# Nanobody variants against a Hymenobacter DUF4259 domain-containing protein

Target, the DUF4259 domain-containing protein from Hymenobacter: MAAWGPYNFDNDDATNFAGDFMNTGSEVMLLEALVAAAEEEAHVEAETALPALAAAEIVAAWRGHPGTDFLPGLLPMVQRLDISDDEELVELAQQAVEAILKDSEPRDMWTENKQLDTWEAAQKDLLARLDAEPNP

Starting nanobody (both chains are numbered sequentially): QVQLQESGGGLVQAGGSLRLSCAASGSISSILIMGWYRQAPGKQRELVAAILGKGYKVYANSVKGRFTISRDNAANTVYLQMNSLKPEDTAVYYCNVLVRGGYHTLPSYWGQGTQVTVSS

Modelled complex:
């Protein structure tokens, strides 16, 4: 896993996911990434966790709350998203982020790198943005 | 390894209905998403509908209100009820499933497709 920081677009898995999303632009791509993490009962591996966090950031941005380090190139595609049920999509994204916060390979890595507090704060900020009212 | 058995396609007049089904079998630990895609000649394959195990549903705008996706988790089977069919719904319809595989993999599998033809 190649990462250069603890924020959710600071790694190859997230940027590859973002690149693929810019090419496809489908809600199902977000669902696939989110459900893989949200329904993991045990340890969430980086290959699952990192795309799921990128997908959750896209959901937050779609609701009008992009993170400060959100990739600007994604915004046009996010604005074109046609989401079927925003409350259930947000709930799925929250479940994914919560599973990753609880027990995941990225959590272990940032613990080892002595940046767990920064990484946890980023995920808690994401959860807050997911919970915020939509801002068109 | 997962095998998909699609059925229910055919020829129907505009305004008619068809029901597609797709049963998954084989080495399945859990099926996360089941869905239907379609491809008309000379067009790109497009999503028609998808459904998660908890029942979250996605529809293409062109089929909302006319098509209904449902799933029987015990039978590993997904259904697509297609009502008020139009000639532009003519396509090969493909079943797709996303499963949790071994060793942290998330493979997806495709059916061979079933032809739906809507005559005017």
């Amino acid at each position: 896993m190649a990462a250069w920081g603890p924020y959710n677009f600071d790694n190859d898995d997230a940027t590859n996911f973002a690149g693929d999303f810019m090419n496809t632009g489908s809600e199902v791509m977000l669902l696939e990434a989110l459900v893989a993490a949200a329904e993991e009962e045990a340890h969430v591996e980086a290959e699952t966790a990192l795309p799921a966090l990128a997908a959750a950031e896209i959901v937050a941005a779609w609701r009008g709350h992009p993170g400060t380090d959100f990739l600007p190139g994604l915004l046009p595609m996010v604005q074109r998203l046609d989401i079927s049920d925003d409350e259930e999509l947000v709930e799925l994204a929250q479940q994914a982020v919560e599973a990753i916060l609880k027990d995941s390979e990225p959590r272990d890595m940032w613990t080892e790198n002595k940046q767990l507090d920064t990484w946890e704060a980023a995920q808690k900020d994401l959860l807050a943005r997911l919970d915020a009212e939509p801002n068109p | 390894q997962v095998q998909l058995q699609e059925s229910g396609g055919g020829l129907v007049q505009a305004g008619g209905s068809l029901r597609l089904s797709c049963a998954a079998s084989g080495s399945i630990s859990s099926i996360l998403i089941m869905g239907w895609y379609r491809q008309a000649p000379g067009k790109q394959r497009e999503l028609v509908a998808a459904i998660l195990g908890k029942g979250y549903k996605v529809y293409a705008n062109s089929v909302k209100g006319r098509f209904t996706i449902s799933r029987d988790n015990a039978a590993n089977t997904v259904y697509l009820q297609m009502n008020s069919l139009k000639p532009e719904d003519t396509a090969v319809y493909y079943c797709n499933v996303l499963v949790r595989g071994g060793y942290h993999t998330l493979p997806s599998y495709w059916g061979q497709g079933t032809q739906v033809t809507v005559s005017s």

All structures and binding effects described here are inferred by computation rather than observed in experiments.

## L32I+L106V

In this model, L32I+L106V appears to leave the binder far worse at binding the target than the starting design, which remains the incumbent. Originally, L32 in CDR1 rests against target V35, and L106 in CDR3 against target A36. The variant has no reliable binding pose. Both replacements branch closer to the backbone than leucine and may fit this helix surface poorly, but their effects cannot be separated.

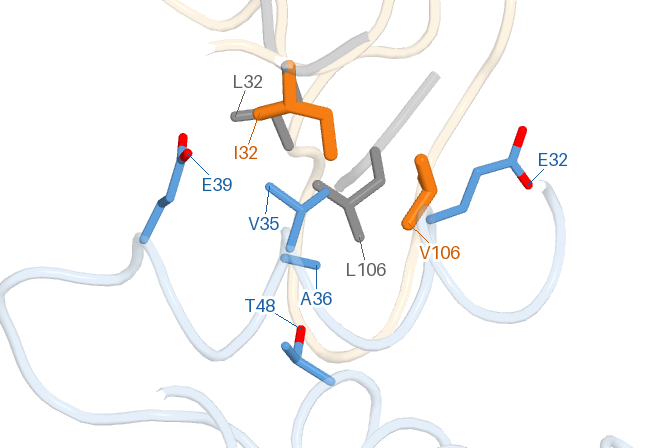
L32I+L106V overlaid on the earlier pose, with old side chains in gray, new ones in orange and target residues, including V35 and A36, in blue. In every panel, a dashed line is a polar contact in that particular model; a bond that most other predictions lack is treated as absent in the text.

## Y56L

The Y56L mutant shows diminished predicted binding and is dropped. Y56 in CDR2 hydrogen-bonds to target E27 and the D85 backbone while lying against L31, D85, E88 and L89. With leucine, the complex cannot be placed with confidence. Leucine keeps hydrophobic character but lacks the broad ring and hydroxyl, which probably suit this mixed nonpolar and acidic site.

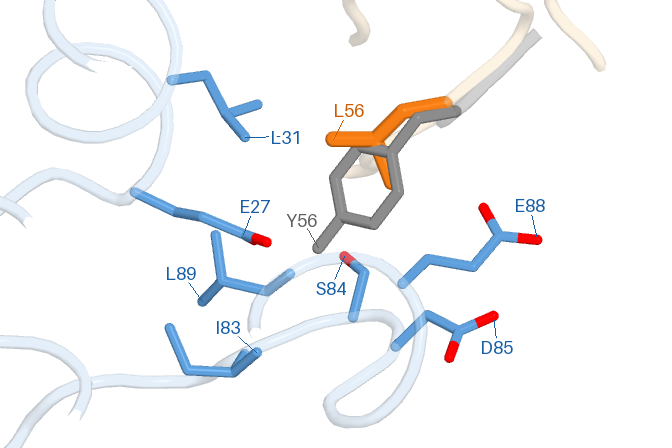
Y56L overlaid on the earlier pose, near target E27, L31, D85, E88 and L89.

## K57T

Predicted affinity following K57T is essentially unchanged, and the incumbent stands. Lysine and threonine at this CDR2 position both only graze target S84, so the lysine's charge and length seem to contribute little.

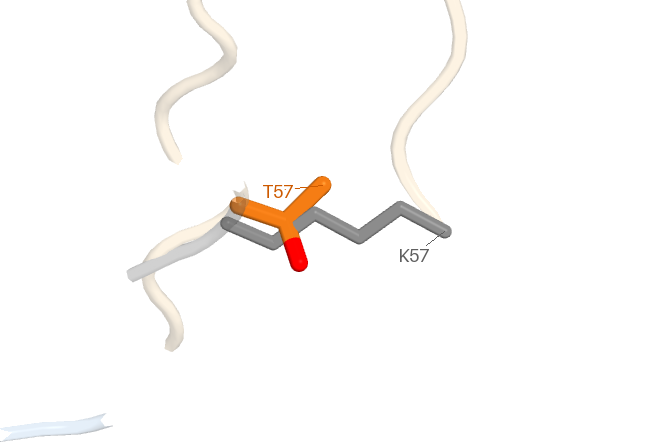
K57T, with no target residue close enough to be drawn.

## K54R+K57T

Introduced into this binder, K54R+K57T is a large improvement for predicted binding and becomes the incumbent. K54 in CDR2 makes only marginal contact with target E39 and Q95, whereas R54 forms a salt bridge with E39, hydrogen-bonds to Q95 and lies against L92. T57 still only brushes S84. Nearby, binder Y56 gains contact with target S84, and binder V58 with target V28.

Since K57T alone is neutral, arginine is the likely source of the gain. Its longer reach and broad guanidinium group can engage an acid and an amide together.

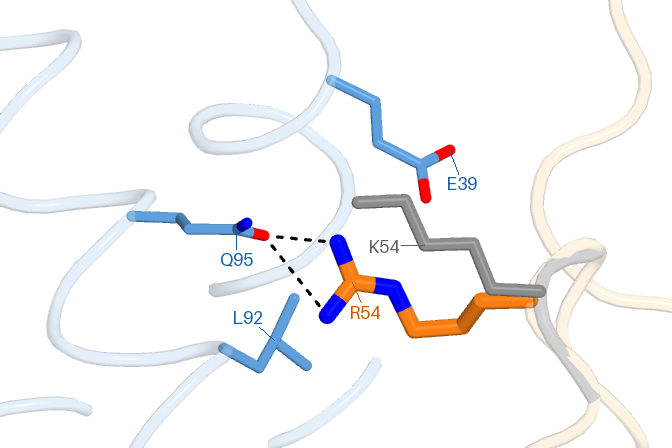
K54R beside target E39, L92 and Q95.

## L98F

The L98F variant's affinity is estimated to be far lower than that of the incumbent, which is retained. L98 in CDR3 sits against target E32, and the phenylalanine variant yields no dependable pose. The larger ring may be hard to accommodate in this sequence background, although no contacts are available to confirm that.

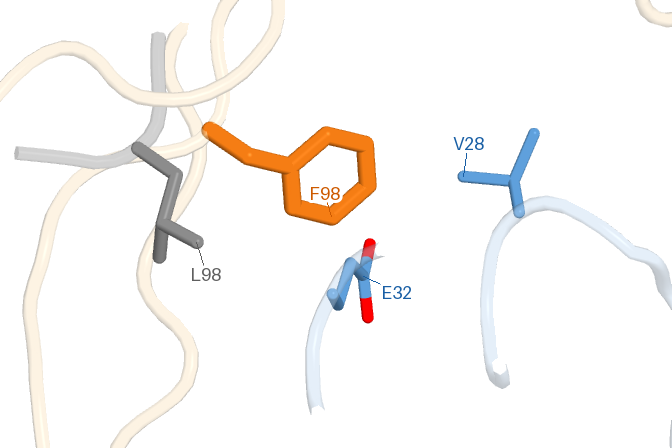
L98F near target V28 and E32.

## P107E

In this model, P107E appears to make the nanobody a better binder, and the change joins K54R+K57T in the incumbent. Neither proline nor glutamate at this CDR3 position has a persistent contact with the target. Binder H104, however, gains a hydrogen bond to target E40 and stops resting against E45. The benefit is probably indirect: removing proline's backbone constraint may let the loop settle differently.

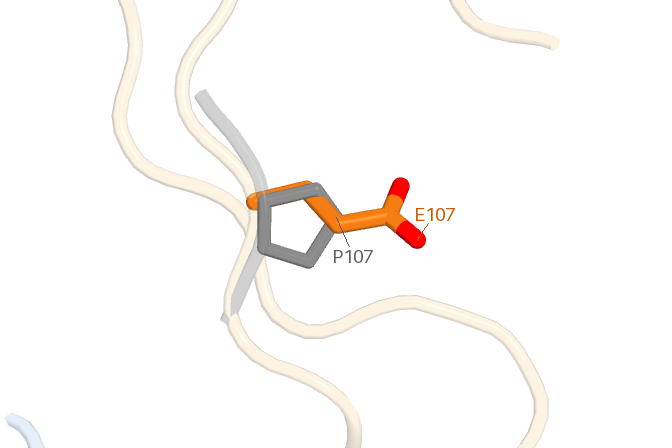
P107E, with no target residue within drawing range.

## R54W

The R54W mutant has weaker predicted binding, so arginine stays. Tryptophan lies against target L92 and hydrogen-bonds to E88, but gives up the salt bridge with E39 and the hydrogen bond to Q95. The neutral ring's contacts apparently do not make up for arginine's polar interactions.

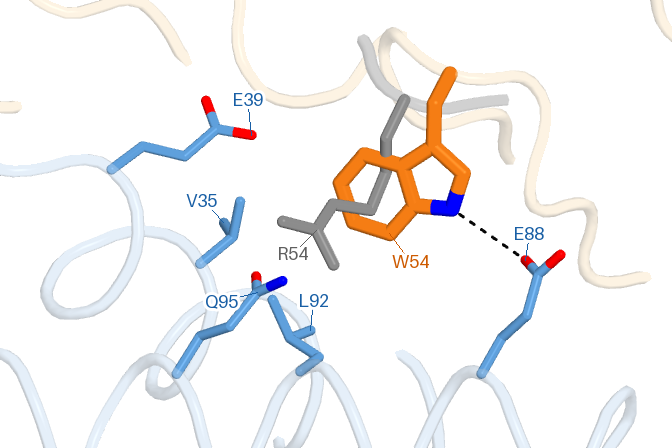
R54W among target V35, E39, E88, L92 and Q95.

## V58K

Computed affinity following V58K turns out far lower, and the change is discarded. V58 in CDR2 touches target E27 and V28. Lysine keeps the E27 contact and loses V28, while adding salt bridges to E27 and D82 and a hydrogen bond to the D82 backbone. Binder N61 also gains a hydrogen bond to D82.

These apparently favorable contacts do not explain the decline. One possibility is that the ion pairs fail to repay the cost of stripping water from the charges and replacing a compact nonpolar residue.

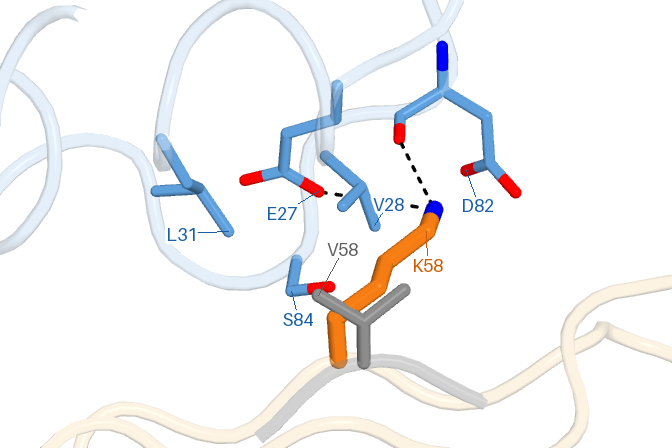
V58K beside target E27, V28 and D82.

## T57H

Introduced into the incumbent, T57H is a setback for predicted binding and is not kept. Histidine, like threonine, scarcely reaches target S84, while neighboring binder V58 loses contact with target V28. The effect may therefore run through the local shape of CDR2, though the evidence is thin.

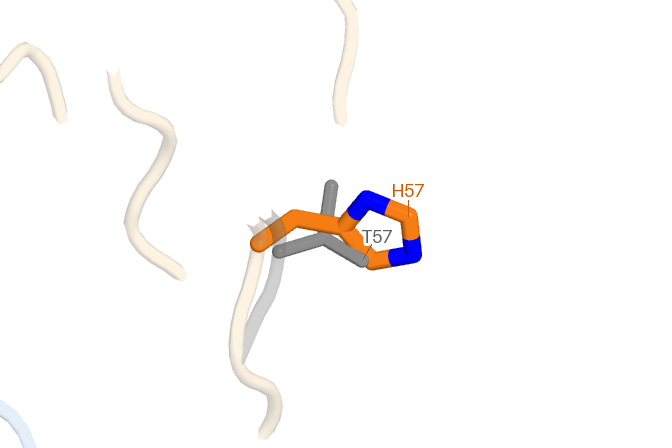
T57H, with no target residue near enough to show.

## L32R

The L32R variant's affinity is estimated to be far below that of the incumbent, so leucine is retained. Binder L32 covers target V35 and A36, and with arginine no credible pose emerges. Although the target is rich in acidic residues, this patch is nonpolar and probably a poor setting for a long, charged side chain.

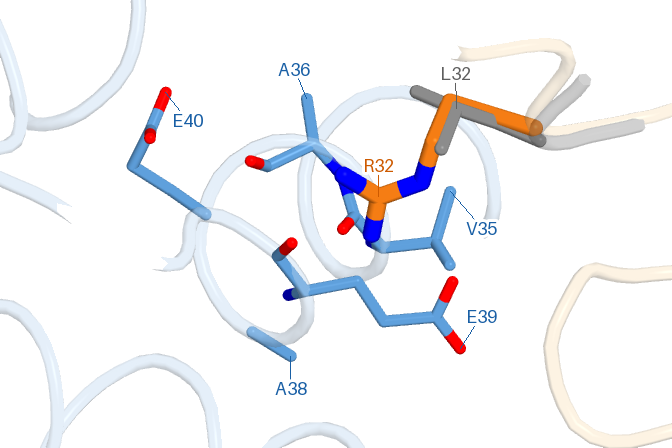
L32R overlaid on the earlier pose, near target V35, A36, E39 and E40.

## T57K

In this model, T57K appears to leave the binder no better or worse at binding, and the incumbent keeps threonine. The restored lysine forms a backbone hydrogen bond with target S84 in place of a glancing contact, without evident benefit. This reversal supports K54R as the effective part of K54R+K57T.

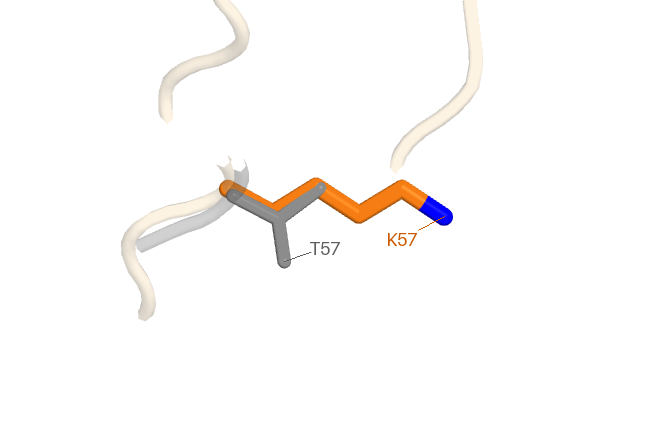
T57K, with no target residue close enough to appear.

## L52I

The L52I mutant shows greatly diminished predicted binding and is set aside. L52 in CDR2 nestles against target L31 and V35, whereas the isoleucine variant has no well-defined pose. The two side chains are isomers of similar hydrophobicity, so this site seems sensitive to shape, particularly to where the side chain branches.

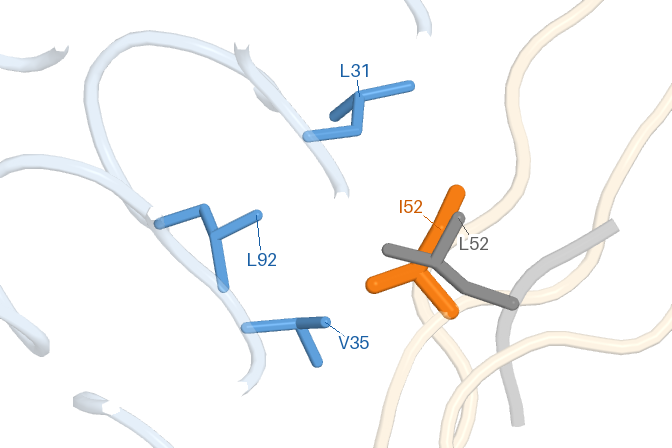
L52I facing target L31, V35 and L92.

## T57N

Predicted affinity following T57N is lower, and the incumbent is unchanged. N57 makes a backbone hydrogen bond with target S84, which threonine only skims, and binder L106 gains contact with target T48. These additions do not account for the loss. Lysine makes the same kind of S84 bond with a neutral result, so that bond is a poor guide to the outcome.

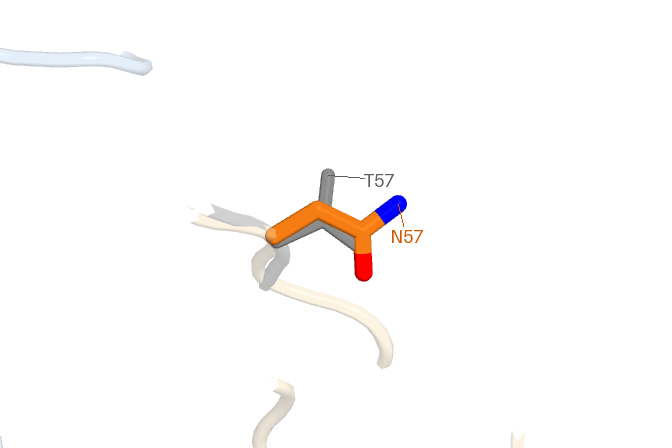
T57N, with no target residue in drawing range.

## R100F

Introduced into this binder, R100F is a setback for modelled binding and is not carried forward. R100 in CDR3 lies along target E40, forms a salt bridge with it and hydrogen-bonds to the A36 backbone. Phenylalanine touches both residues but can make neither polar interaction, and a new contact between binder L32 and target E39 does not compensate. As at position 54, arginine's charge and hydrogen-bond donors seem more useful than an aromatic surface.

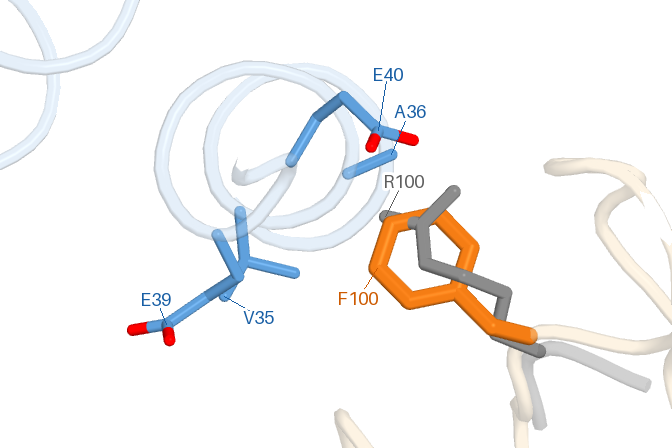
R100F beside target A36, E39 and E40.

## V58I+L98E

The V58I+L98E variant's affinity is estimated to be far lower than the incumbent's, and neither change is kept. I58 retains valine's contacts with target E27 and V28 and also reaches L31. E98 still touches target E32, but now brings a negative charge close to it. Binder L106 gains contact with E32, while binder L32 loses target A36, and binder I33 and L52 both lose target L31.

Repulsion at E32 is a plausible cause, as is disturbance of the packing around L31 by the larger I58. The pair does not distinguish between them.

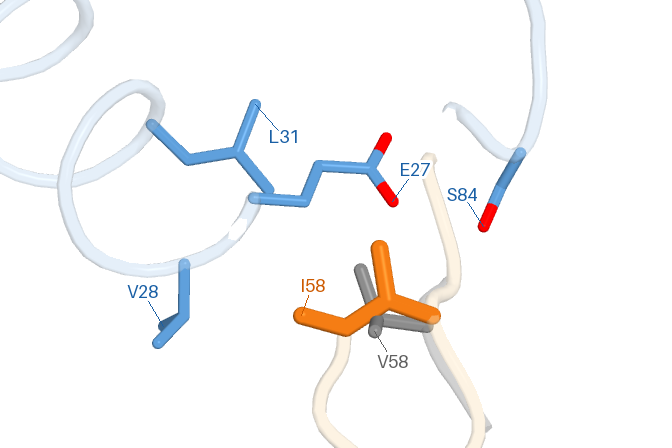
V58I near target E27, V28 and L31.

## L98F with P107E present

In this model, L98F now appears to leave the binder better at binding the target, and the variant becomes the incumbent. F98 rests against target E32 as leucine does, and binder V58 loses contact with target V28, so the contacts offer no clear explanation. The ring may cover the aliphatic part of E32 more fully.

The earlier L98F variant, with its much poorer prediction, differs only in having proline at position 107. P107E may allow CDR3 to accommodate the ring, although the reversal could also reflect uncertainty in the modelling.

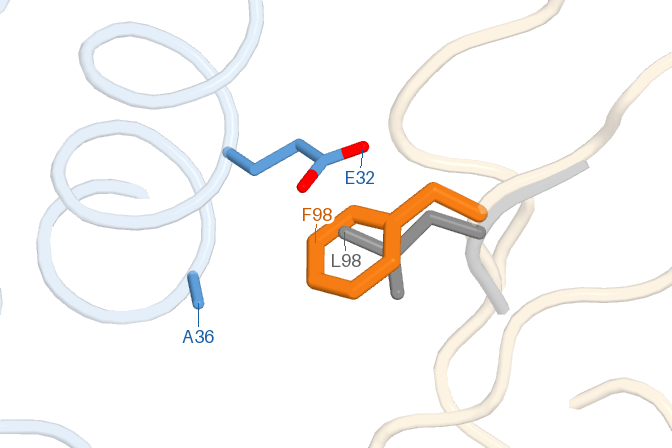
L98F next to target E32 and A36.

## Y56F+L106V

The Y56F+L106V mutant has sharply diminished predicted binding, and the incumbent holds. Binder Y56 hydrogen-bonds to target E27 and lies against E27, L31, E88 and L89, while binder L106 touches target A36. The variant cannot be positioned reliably. Phenylalanine lacks the hydroxyl, and valine shortens the reach toward A36, so either could be responsible. L106V appears in both this pair and L32I+L106V, but is not tested alone.

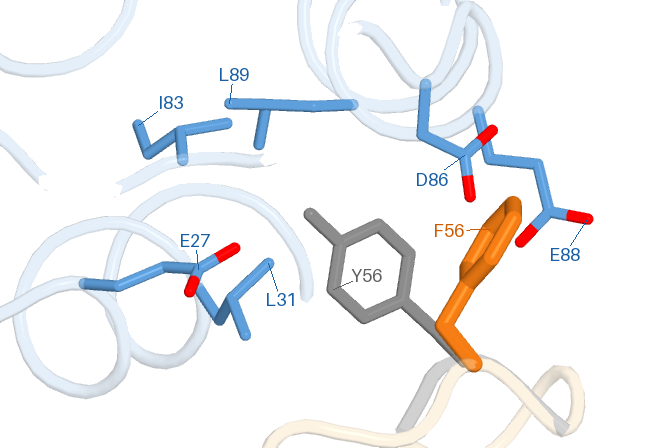
Y56F overlaid on the earlier pose, near target E27, L31, E88 and L89.

## R54K

Predicted affinity following R54K turns out far lower, and arginine is retained. The salt bridge with target E39 and the hydrogen bond to Q95 fade to marginal contacts. Binder L32 also loses target A36 and binder L52 loses target V35, although binder H104 gains contact with target E40. Lysine preserves the positive charge, so this single reversal suggests that arginine's reach and hydrogen-bonding geometry are what matter.

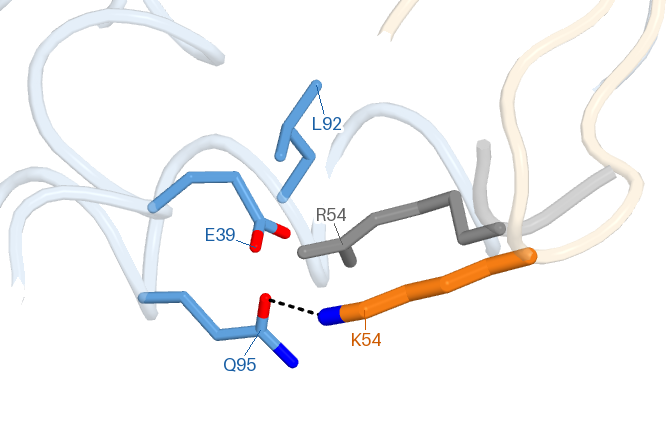
R54K beside target E39, L92 and Q95.

## Final design

The best design carries K54R+K57T+L98F+P107E. Its predicted binding is far better than that of the starting nanobody, and its interface is modelled with confidence.

Final sequence: QVQLQESGGGLVQAGGSLRLSCAASGSISSILIMGWYRQAPGKQRELVAAILGRGYTVYANSVKGRFTISRDNAANTVYLQMNSLKPEDTAVYYCNVFVRGGYHTLESYWGQGTQVTVSS

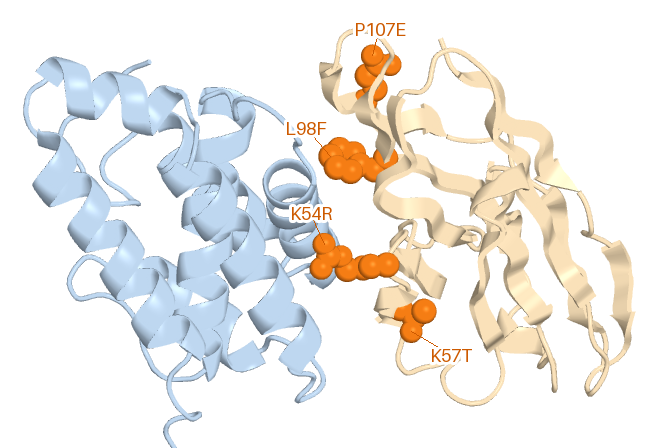
The final complex, with the target in pale blue, the binder in pale orange and side chains that differ from the start as orange spheres.

## What the predictions favor

The predictions favor a closely fitted nonpolar center against the target helix bearing V28, L31, V35 and A36. Binder L32, I33, L52 and L106 supply it together with framework L47, although I33 and L47 are not varied. Leucine is preferred to arginine at 32 and to isoleucine at 52. Beside target E32, position 98 takes an uncharged hydrophobic side chain, with phenylalanine favored only when P107E is present.

Around this center, the predictions favor specific polar partners. R54, the best-supported gain, links target E39 and Q95. R100 engages target E40 and the A36 backbone, and Y56 combines a hydrogen bond to target E27 with ring contacts to L31, E88 and L89. Position 58 does best with the compact valine, and the peripheral position 57 accepts threonine or lysine.

Changes to avoid include aromatic replacements for either arginine, lysine at 54, leucine at 56, and histidine or asparagine at 57. An acid facing target E32 and a shorter side chain at 106 are also suspect, though both are tested only in pairs. Positive charge at 32 or 58 is strongly disfavored despite the target's acidity, so predicted binding appears to depend more on the placement and shape of each side chain than on added salt bridges.